# Nanobody replacements against Escherichia coli YhfU

The target is the uncharacterized protein YhfU from Escherichia coli O6:H1, or possibly one domain of it: MKKIGVAGLQREQIKKTIEATAPGCFEVFIHNDMEAAMKVKSGQLDYYIGACNTGAGAALSIAIAVIGYNKSCTIAKPGIKAKDEHIAKMIAEGKVAFGLSVEHVEHAIPMLINHLK

The starting binder is a nanobody: EVQLVESGGGLVQPGGSLRLSCAASGFTAIYYIESWVRQAPGKGLEWIGRIFFDGSTDYNPSLKSLVTISRDNSKNTLYLQMNSLRAEDTATYYCAKRVFIIDDDTGSTTIRTYWGQGTTVTVSS

Backbone model:
């Protein structure tokens, strides 16, 4: 069973959305952004999902610093919804750390999780 | 005021060993990544490795067998142990510290990078 670390804003709602979208597919853990990123680096988590409010870029910046640029991506930006084909491409490229603007949690998280399950 | 000061450089014979120190002062962040980087004369910067606040390390694969990065938390000092030194290891060695200040309530992170002034290592017979 794959393990997901969820951090940043609305992390409890993101956890509930993952569990509703893919019941029984993932173990989901609540962490802060640094703890989640470090656990992905160490192999204790398979994926990291972090939402932030606006342009500070906390989740993605931390993921890049800890996990690496080639393993990290953003799936939804302020004012720009996630696209299914983009998520599919990122997963095919081996991305394991996913940042998003919190305004897109309800739309982007189910789309992402359907690709990860 | 935050400060990083490298020391321990000097002249060493080929095959020798040397330990560099980087003393940090004024830092309060609990999340950080500390790195060693070097610059040989006339060359670009070469990353050596890093140590995380939890003690875990990553190394440049080409240097991994020759170097060890460690940290003494009681002295707030970063170390680079270098063994089997060669003439090509002649360089100025810099420490760097990247600090992360995370505000979970706003989702904001401040990331700042600080550099020392460097210490010079010369490997020559």
């Amino acid at each position: 069973m794959k393990k997901i670390g969820v951090a940043g804003l609305q992390r409890e709602q993101i956890k509930k959305t993952i569990e509703a979208t893919a019941p029984g597919c993932f173990e989901v853990f609540i962490h802060n952004d640094m703890e989640a990123a470090m656990k992905v680096k160490s192999g204790q988590l398979d994926y990291y999902i972090g939402a932030c409010n606006t342009g500070a870029g906390a989740a993605l910046s931390i993921a890049i610093a800890v996990i690496g640029y080639n393993k990290s991506c953003t799936i939804a930006k302020p004012g720009i919804k996630a696209k299914d084909e983009h998520i599919a491409k990122m997963i095919a490229e081996g991305k394991v750390a996913f940042g998003l603007s919190v305004e897109h949690v309800e739309h982007a998280i189910p789309m992402l999780i359907n690709h990860l399950k | 005021e935050v400060q990083l000061v490298e020391s321990g450089g000097g002249l060493v014979q080929p095959g020798g060993s040397l330990r560099l120190s980087c003393a940090a002062s004024g830092f309060t962040a609990i999340y950080y990544i500390e790195s060693w980087v070097r610059q040989a004369p006339g060359k670009g910067l070469e990353w050596i490795g890093r140590i995380f606040f939890d003690g875990s390390t990553d190394y440049n694969p080409s240097l991994k067998s020759l170097v060890t990065i460690s940290r003494d938390n009681s002295k707030n000092t970063l170390y680079l142990q270098m063994n089997s030194l060669r003439a090509e290891d002649t360089a100025t060695y810099y420490c760097a510290k990247r600090v992360f200040i995370i505000d979970d309530d706003t989702g904001s992170t401040t990331i700042r990078t600080y550099w020392g002034q460097g210490t010079t290592v010369t490997v020559s017979s």

The site is mostly helical. Target residues M34, M38, A58, I62, A65 and V66 offer a hydrophobic surface, accompanied by polar N32 and charged D33 and K41, with G8 and L9 in a loop. Numbering is sequential along each chain and follows no antibody scheme. All structures and binding effects here are computed, and would need experiments to confirm them.

## T to S at position 109

What happens when this CDR3 threonine becomes serine? The result is a large predicted loss. Binder T109 rests against target A58 and I62, whereas the variant has no reliably modelled position on the target. Serine lacks threonine's methyl group, suggesting that nonpolar contact matters here.

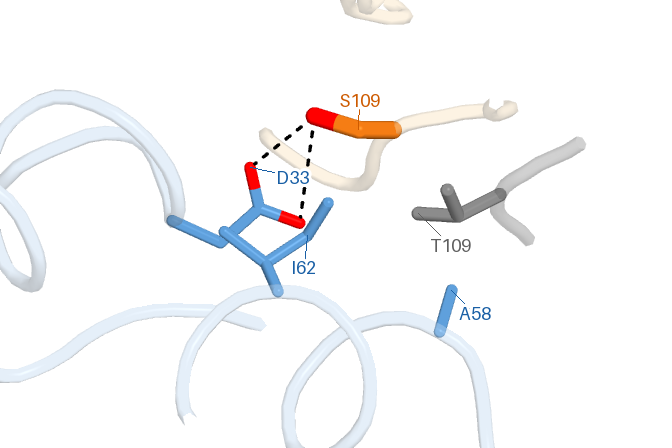
T to S at position 109, with the old side chain gray, the new one orange, and target D33, A58 and I62 blue. Here and below, any dashes link polar atoms that lie close in one sampled model; some don't hold up in repeat predictions, and the text doesn't count them.

## Y to M at position 31

How does methionine compare with tyrosine in CDR1? It is predicted to impair binding severely. Binder Y31 hydrogen-bonds to target N32 and lies against M34; with methionine, the binding arrangement is uncertain. A flexible thioether probably cannot replace both a ring and a hydrogen-bonding hydroxyl.

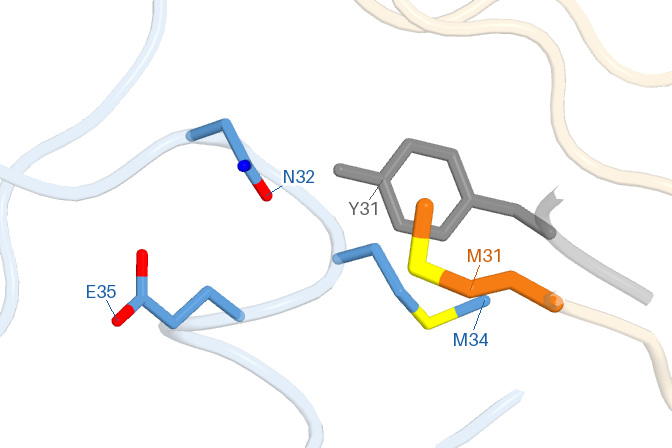
Y to M at position 31, with target N32, M34 and E35.

## F to M at position 100 and G to S at position 107

What do these two CDR3 replacements do together? They are predicted to destabilize the complex greatly, leaving no dependable docking. Binder F100 had covered target M34, I62 and A65, while G107 grazed target L9, C52 and A58. Either losing the ring or restricting a flexible glycine position could be responsible.

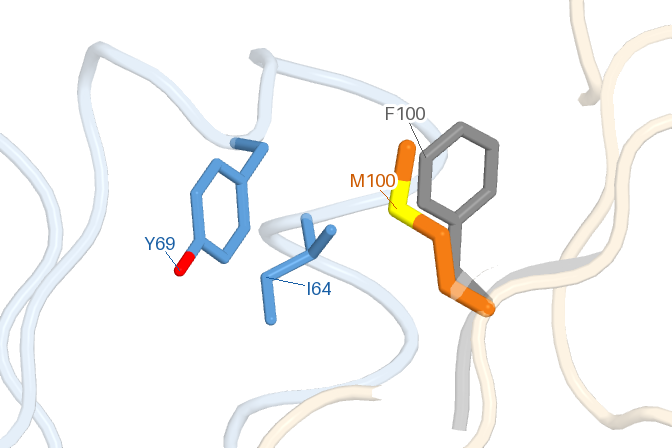
F to M at position 100, with the old binder overlaid on the new pose and target I64 and Y69 drawn.

## G to N at position 107

What does an asparagine side chain do here? The variant underperforms in silico. Binder N107 settles against target G8 and L9, and binder D54 and S56 gain contacts with target M38 and K41, respectively. However, binder I102 loses target I62, a hydrophobic contact that may be worth more than the additions.

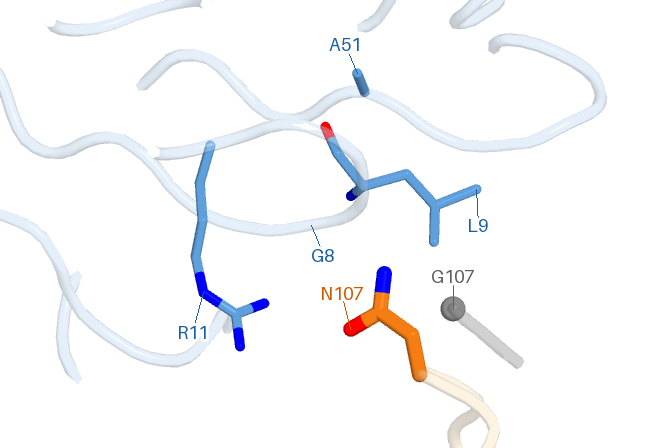
G to N at position 107, with target G8, L9, R11 and A51.

## T to V at position 109

What if threonine's hydroxyl becomes a methyl? There is a slight predicted gain, and this variant displaces the starting design as the running best. Binder V109 contacts target A58, where threonine reached both A58 and I62. With no contact added, the benefit may come from burying a less polar group.

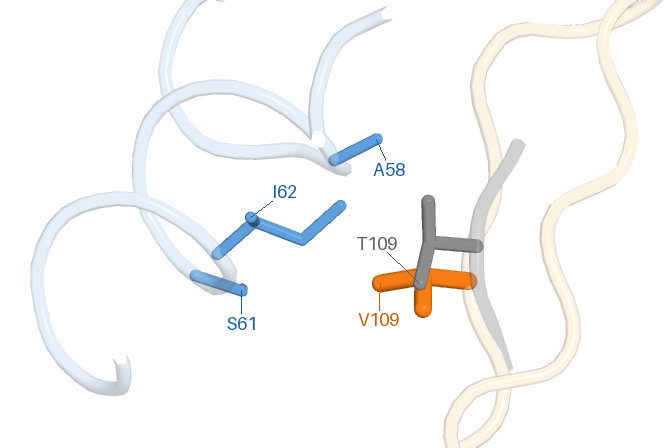
T to V at position 109, with target A58, S61 and I62.

## D to E at position 105 and T to I at position 106

How do a longer acid and a more hydrophobic neighbor fare? They are predicted to improve binding, and both join the running best. Before and after, binder position 105 only brushes target L9, and position 106 brushes target L9 and N53. The contacts do not explain the gain.

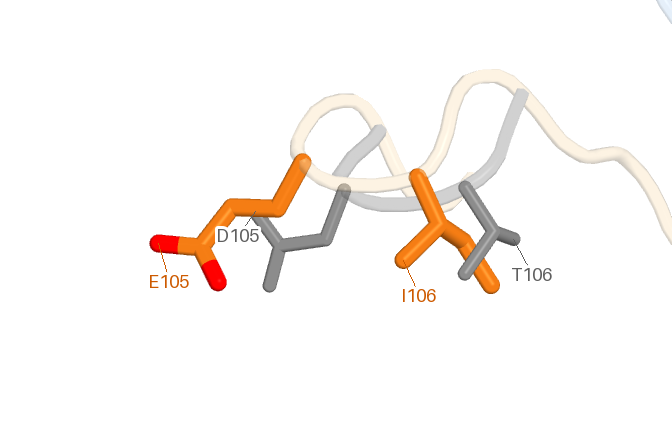
D to E at position 105 and T to I at position 106, with no target residue near enough to draw.

## I to T at position 106

What happens if threonine returns while binder E105 stays? This brings a predicted loss, so isoleucine contributes in this setting. A faint contact with target N53 disappears and one with L9 remains, too small a change to give a clear reason.

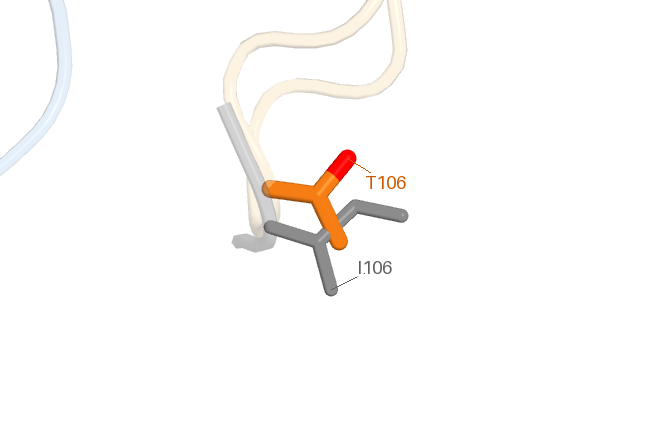
I to T at position 106, with no target residue in drawing range.

## I to T at position 106 and V to T at position 109

And with threonine at both positions? The variant underperforms the running best in silico. Position 106 still skims target L9 and N53, position 109 meets target A58 and I62 with either residue in this comparison, and binder D54 gains target M38. Added polarity is a plausible cost, since the contacts persist.

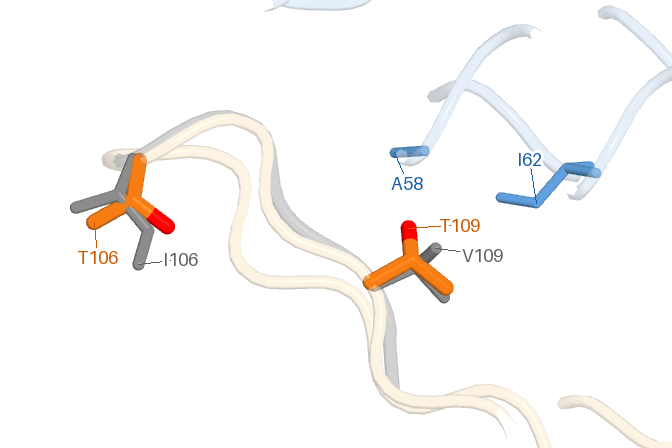
I to T at position 106 and V to T at position 109, with target A58 and I62.

## R to M at position 98 and G to N at position 107

What follows from removing a charge while adding an amide? Predicted binding is about unchanged, and neither replacement is kept. Position 98 stays marginal to target A65. Binder N107 meets target G8 and L9 and hydrogen-bonds to the A51 backbone, while binder D54 gains target M38. Target K41 trades its salt bridge with binder D58 for a hydrogen bond with binder S56, so gains and losses may cancel.

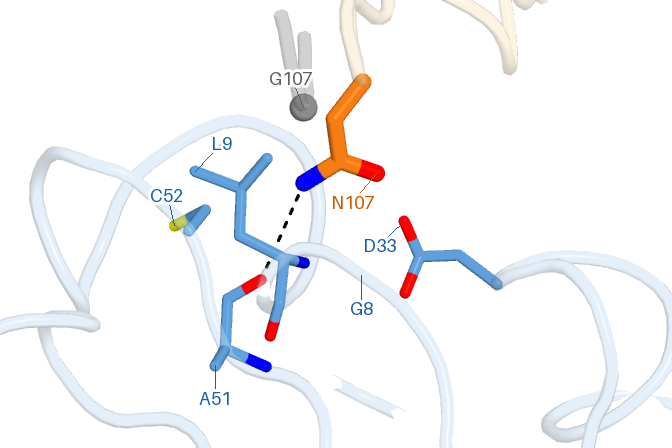
G to N at position 107, with target G8, L9, D33, A51 and C52.

## R to Q at position 98 and V to I at position 109

How does glutamine fare alongside a larger branched side chain? The pair is predicted to stabilize the complex and enters the running best. Binder I109 keeps target A58 and I62 and also reaches D33 and A59, while binder Q98 gives up a faint contact with target A65. Fuller packing by isoleucine is a likely reason, although neither replacement is tested alone.

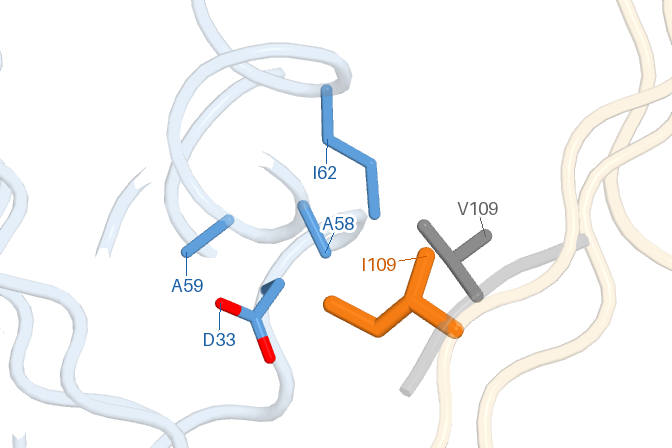
V to I at position 109, with target D33, A58, A59 and I62.

## A to S at position 29 and I to T at position 106

What do two peripheral hydroxyls change? The variant roughly ties in silico, and the running best stands. Position 29 has no lasting target contact either way, position 106 still grazes target L9 and N53, and binder D104 loses contact with target N32 and the like-charged D33. The earlier advantage of binder I106 may depend on context or be offset here.

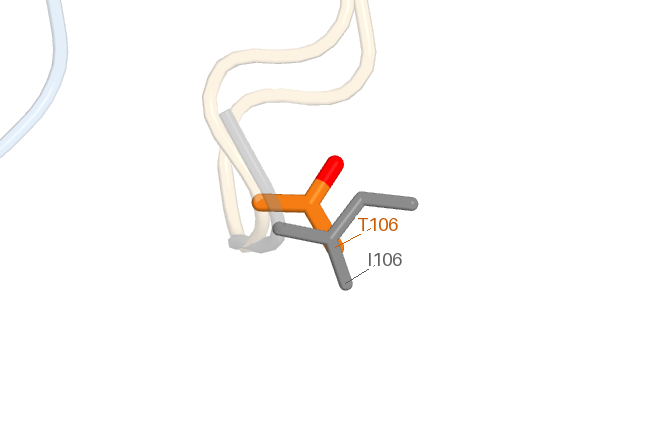
I to T at position 106, with no target residue close enough to show.

## I to Y at position 33 and D to E at position 58

What comes of enlarging residues in CDR1 and CDR2? A large predicted loss follows, with no trustworthy placement of the binder. Binder I33 had lightly touched target A65 and V66, and binder D58 formed a salt bridge with target K41. Tyrosine may crowd its neighbors, or the longer acid may misplace its charge.

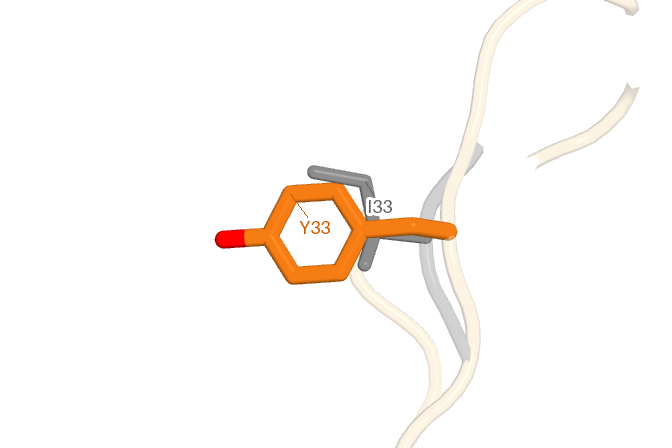
I to Y at position 33, with the old binder overlaid on the new pose and no target residue in drawing range.

## Y to L at position 31 and E to F at position 105

How does the complex respond to two more hydrophobic residues? They are predicted to destabilize it sharply, and its geometry becomes uncertain. Binder Y31 had engaged target N32 and M34, while E105 only skimmed target L9 and R11. Losing tyrosine is the natural suspect given the methionine variant, but phenylalanine may contribute.

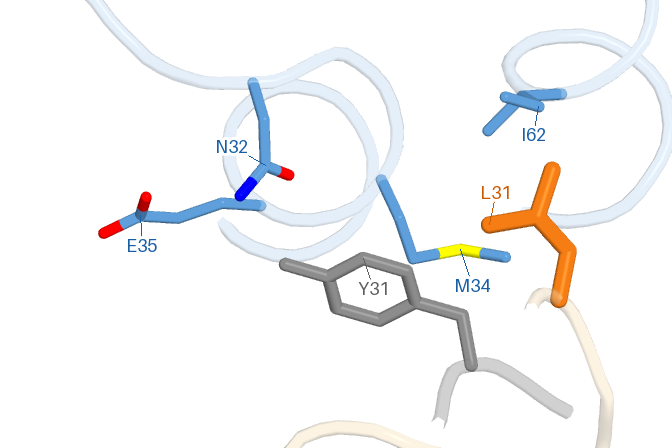
Y to L at position 31, with target N32, M34, E35 and I62.

## I to T at position 109 and T to D at position 113

What if CDR3 becomes more polar at these positions? The change is predicted to impair binding. Binder T109 retains target A58 and I62 but loses D33 and A59, and position 113 makes no stable contact either way. Binder I111 also loses target S61, though binder I33 gains target A65. Reduced packing at 109 plausibly contributes.

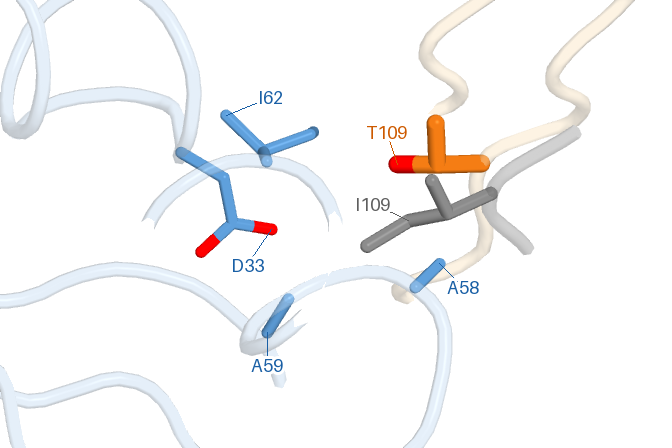
I to T at position 109, with target D33, A58, A59 and I62.

## F to M at position 100

What does methionine do here on its own? It underperforms by a wide margin in silico, yielding no convincing bound arrangement. Both residues are hydrophobic, so the flat, rigid ring of binder F100 is probably what suits target M34, I62 and A65.

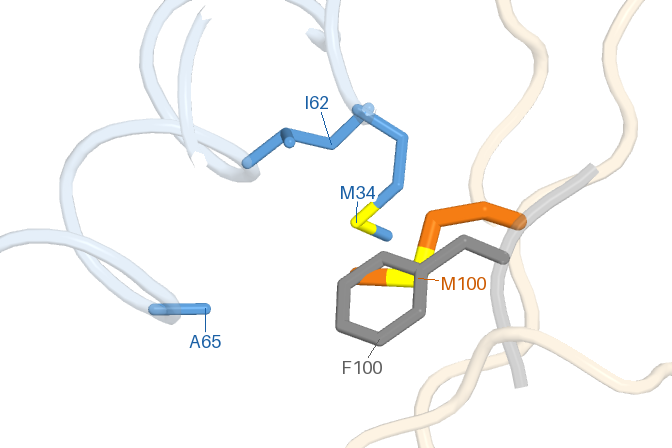
F to M at position 100, with target M34, I62 and A65.

## I to Y at position 33 and D to Y at position 104

How do two new tyrosines fare? They produce a large predicted loss. Binder Y33 grazes target A65 but no longer V66. Binder D104 had lain against target R11 and N32, near the like-charged D33, whereas Y104 only brushes N32. Binder S56 gains a hydrogen bond to target K41, but binder Y31 loses its bond to target N32, and binder I102 and I109 lose target M34 and A59, respectively. The added bulk may shift the interface.

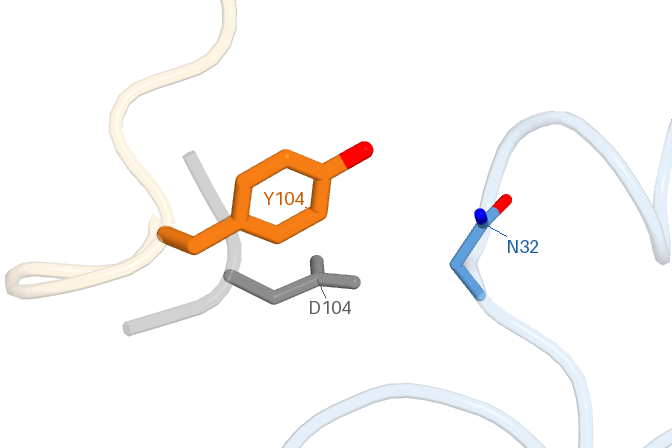
D to Y at position 104, with the old binder overlaid on the new pose and target N32 drawn.

## F to L at position 100 and I to M at position 102

What happens when hydrophobic character stays but shape changes? The pair is predicted to impair binding greatly, and no reliable docking emerges. Binder F100 and I102 had shared target M34 and I62. This fits a need for the ring at 100, although the effect of position 102 cannot be separated.

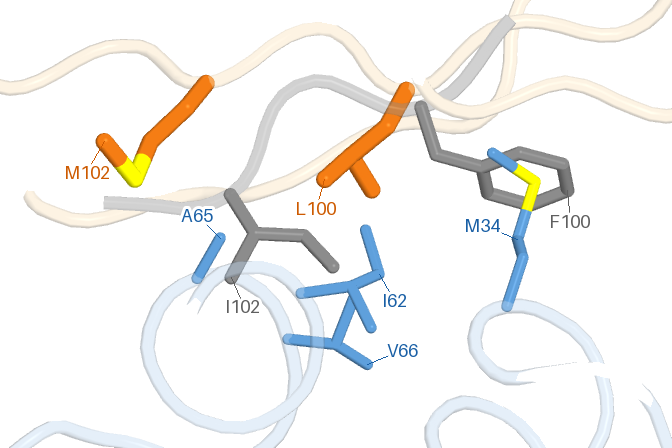
F to L at position 100 and I to M at position 102, with the old binder overlaid on the new pose and target M34, I62, A65 and V66 drawn.

## V to D at position 99 and I to T at position 106

What about polar residues at positions with little target contact? They bring a steep predicted loss and an unresolved binding mode. Binder V99 had no persistent contact, and I106 only skimmed target L9 and N53. Threonine at 106 costs less in other variants, so aspartate may be disturbing the base of CDR3.

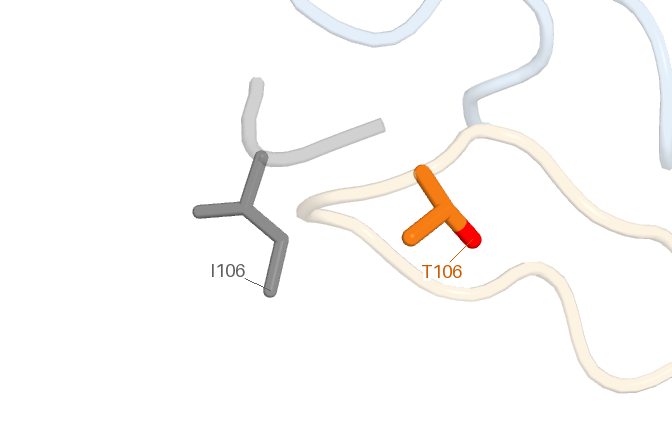
I to T at position 106, with the old binder overlaid on the new pose and no target residue near enough to draw.

## D to L at position 54 and D to Q at position 58

What is the effect of removing two CDR2 charges? It is predicted to destabilize the complex severely, leaving the binder's placement in doubt. Binder D54 had scarcely reached target M38, whereas D58 paired with target K41. Neutral glutamine cannot form that salt bridge, but leucine may share responsibility.

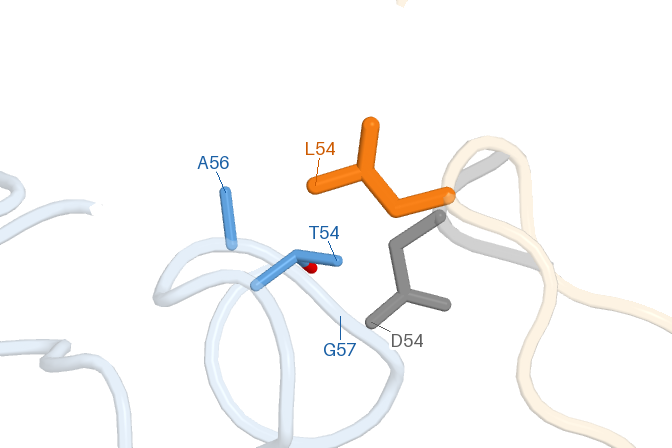
D to L at position 54, with the old binder overlaid on the new pose and target T54, A56 and G57 drawn.

## The final design and what the target favors

The best design overall is: EVQLVESGGGLVQPGGSLRLSCAASGFTAIYYIESWVRQAPGKGLEWIGRIFFDGSTDYNPSLKSLVTISRDNSKNTLYLQMNSLRAEDTATYYCAKQVFIIDDEIGSITIRTYWGQGTTVTVSS

It carries R to Q at position 98, D to E at position 105, T to I at position 106 and T to I at position 109. It far outperforms the starting design in silico, with moderate confidence in its modelled interface.

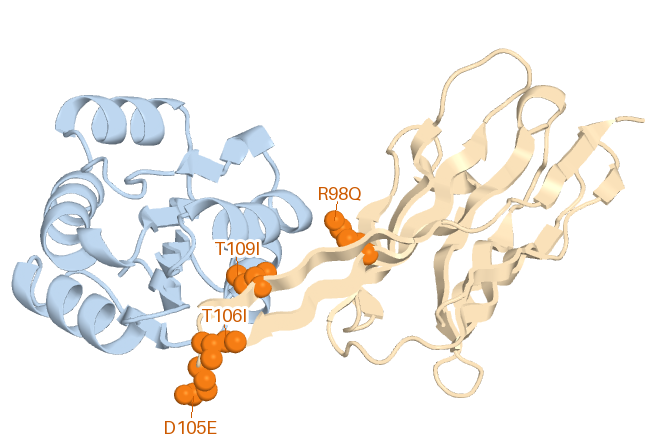
The final complex, with the target pale blue, the binder pale orange and side chains that differ from the start as orange spheres.

The predictions favor well-fitted hydrophobic side chains over the target's helices. The clearest cases are binder F100 against target M34, I62 and A65, binder Y31 against target N32 and M34, and a branched nonpolar residue, here isoleucine, at binder position 109 against target A58, A59 and I62. Isoleucine at 106 helps in some settings.

The modelled interface also holds binder F52 and F53 on target M38, binder I102 on target M34 and I62, binder R50 bonded to the backbone of target A65 and V66, and binder D58 paired with target K41. None of these is tested alone.

The predictions disfavor small polar residues at binder position 109 and loss of the rings at 31 and 100. Paired replacements add more tentative warnings against tyrosine at 33, a charge at 99 and changing D58.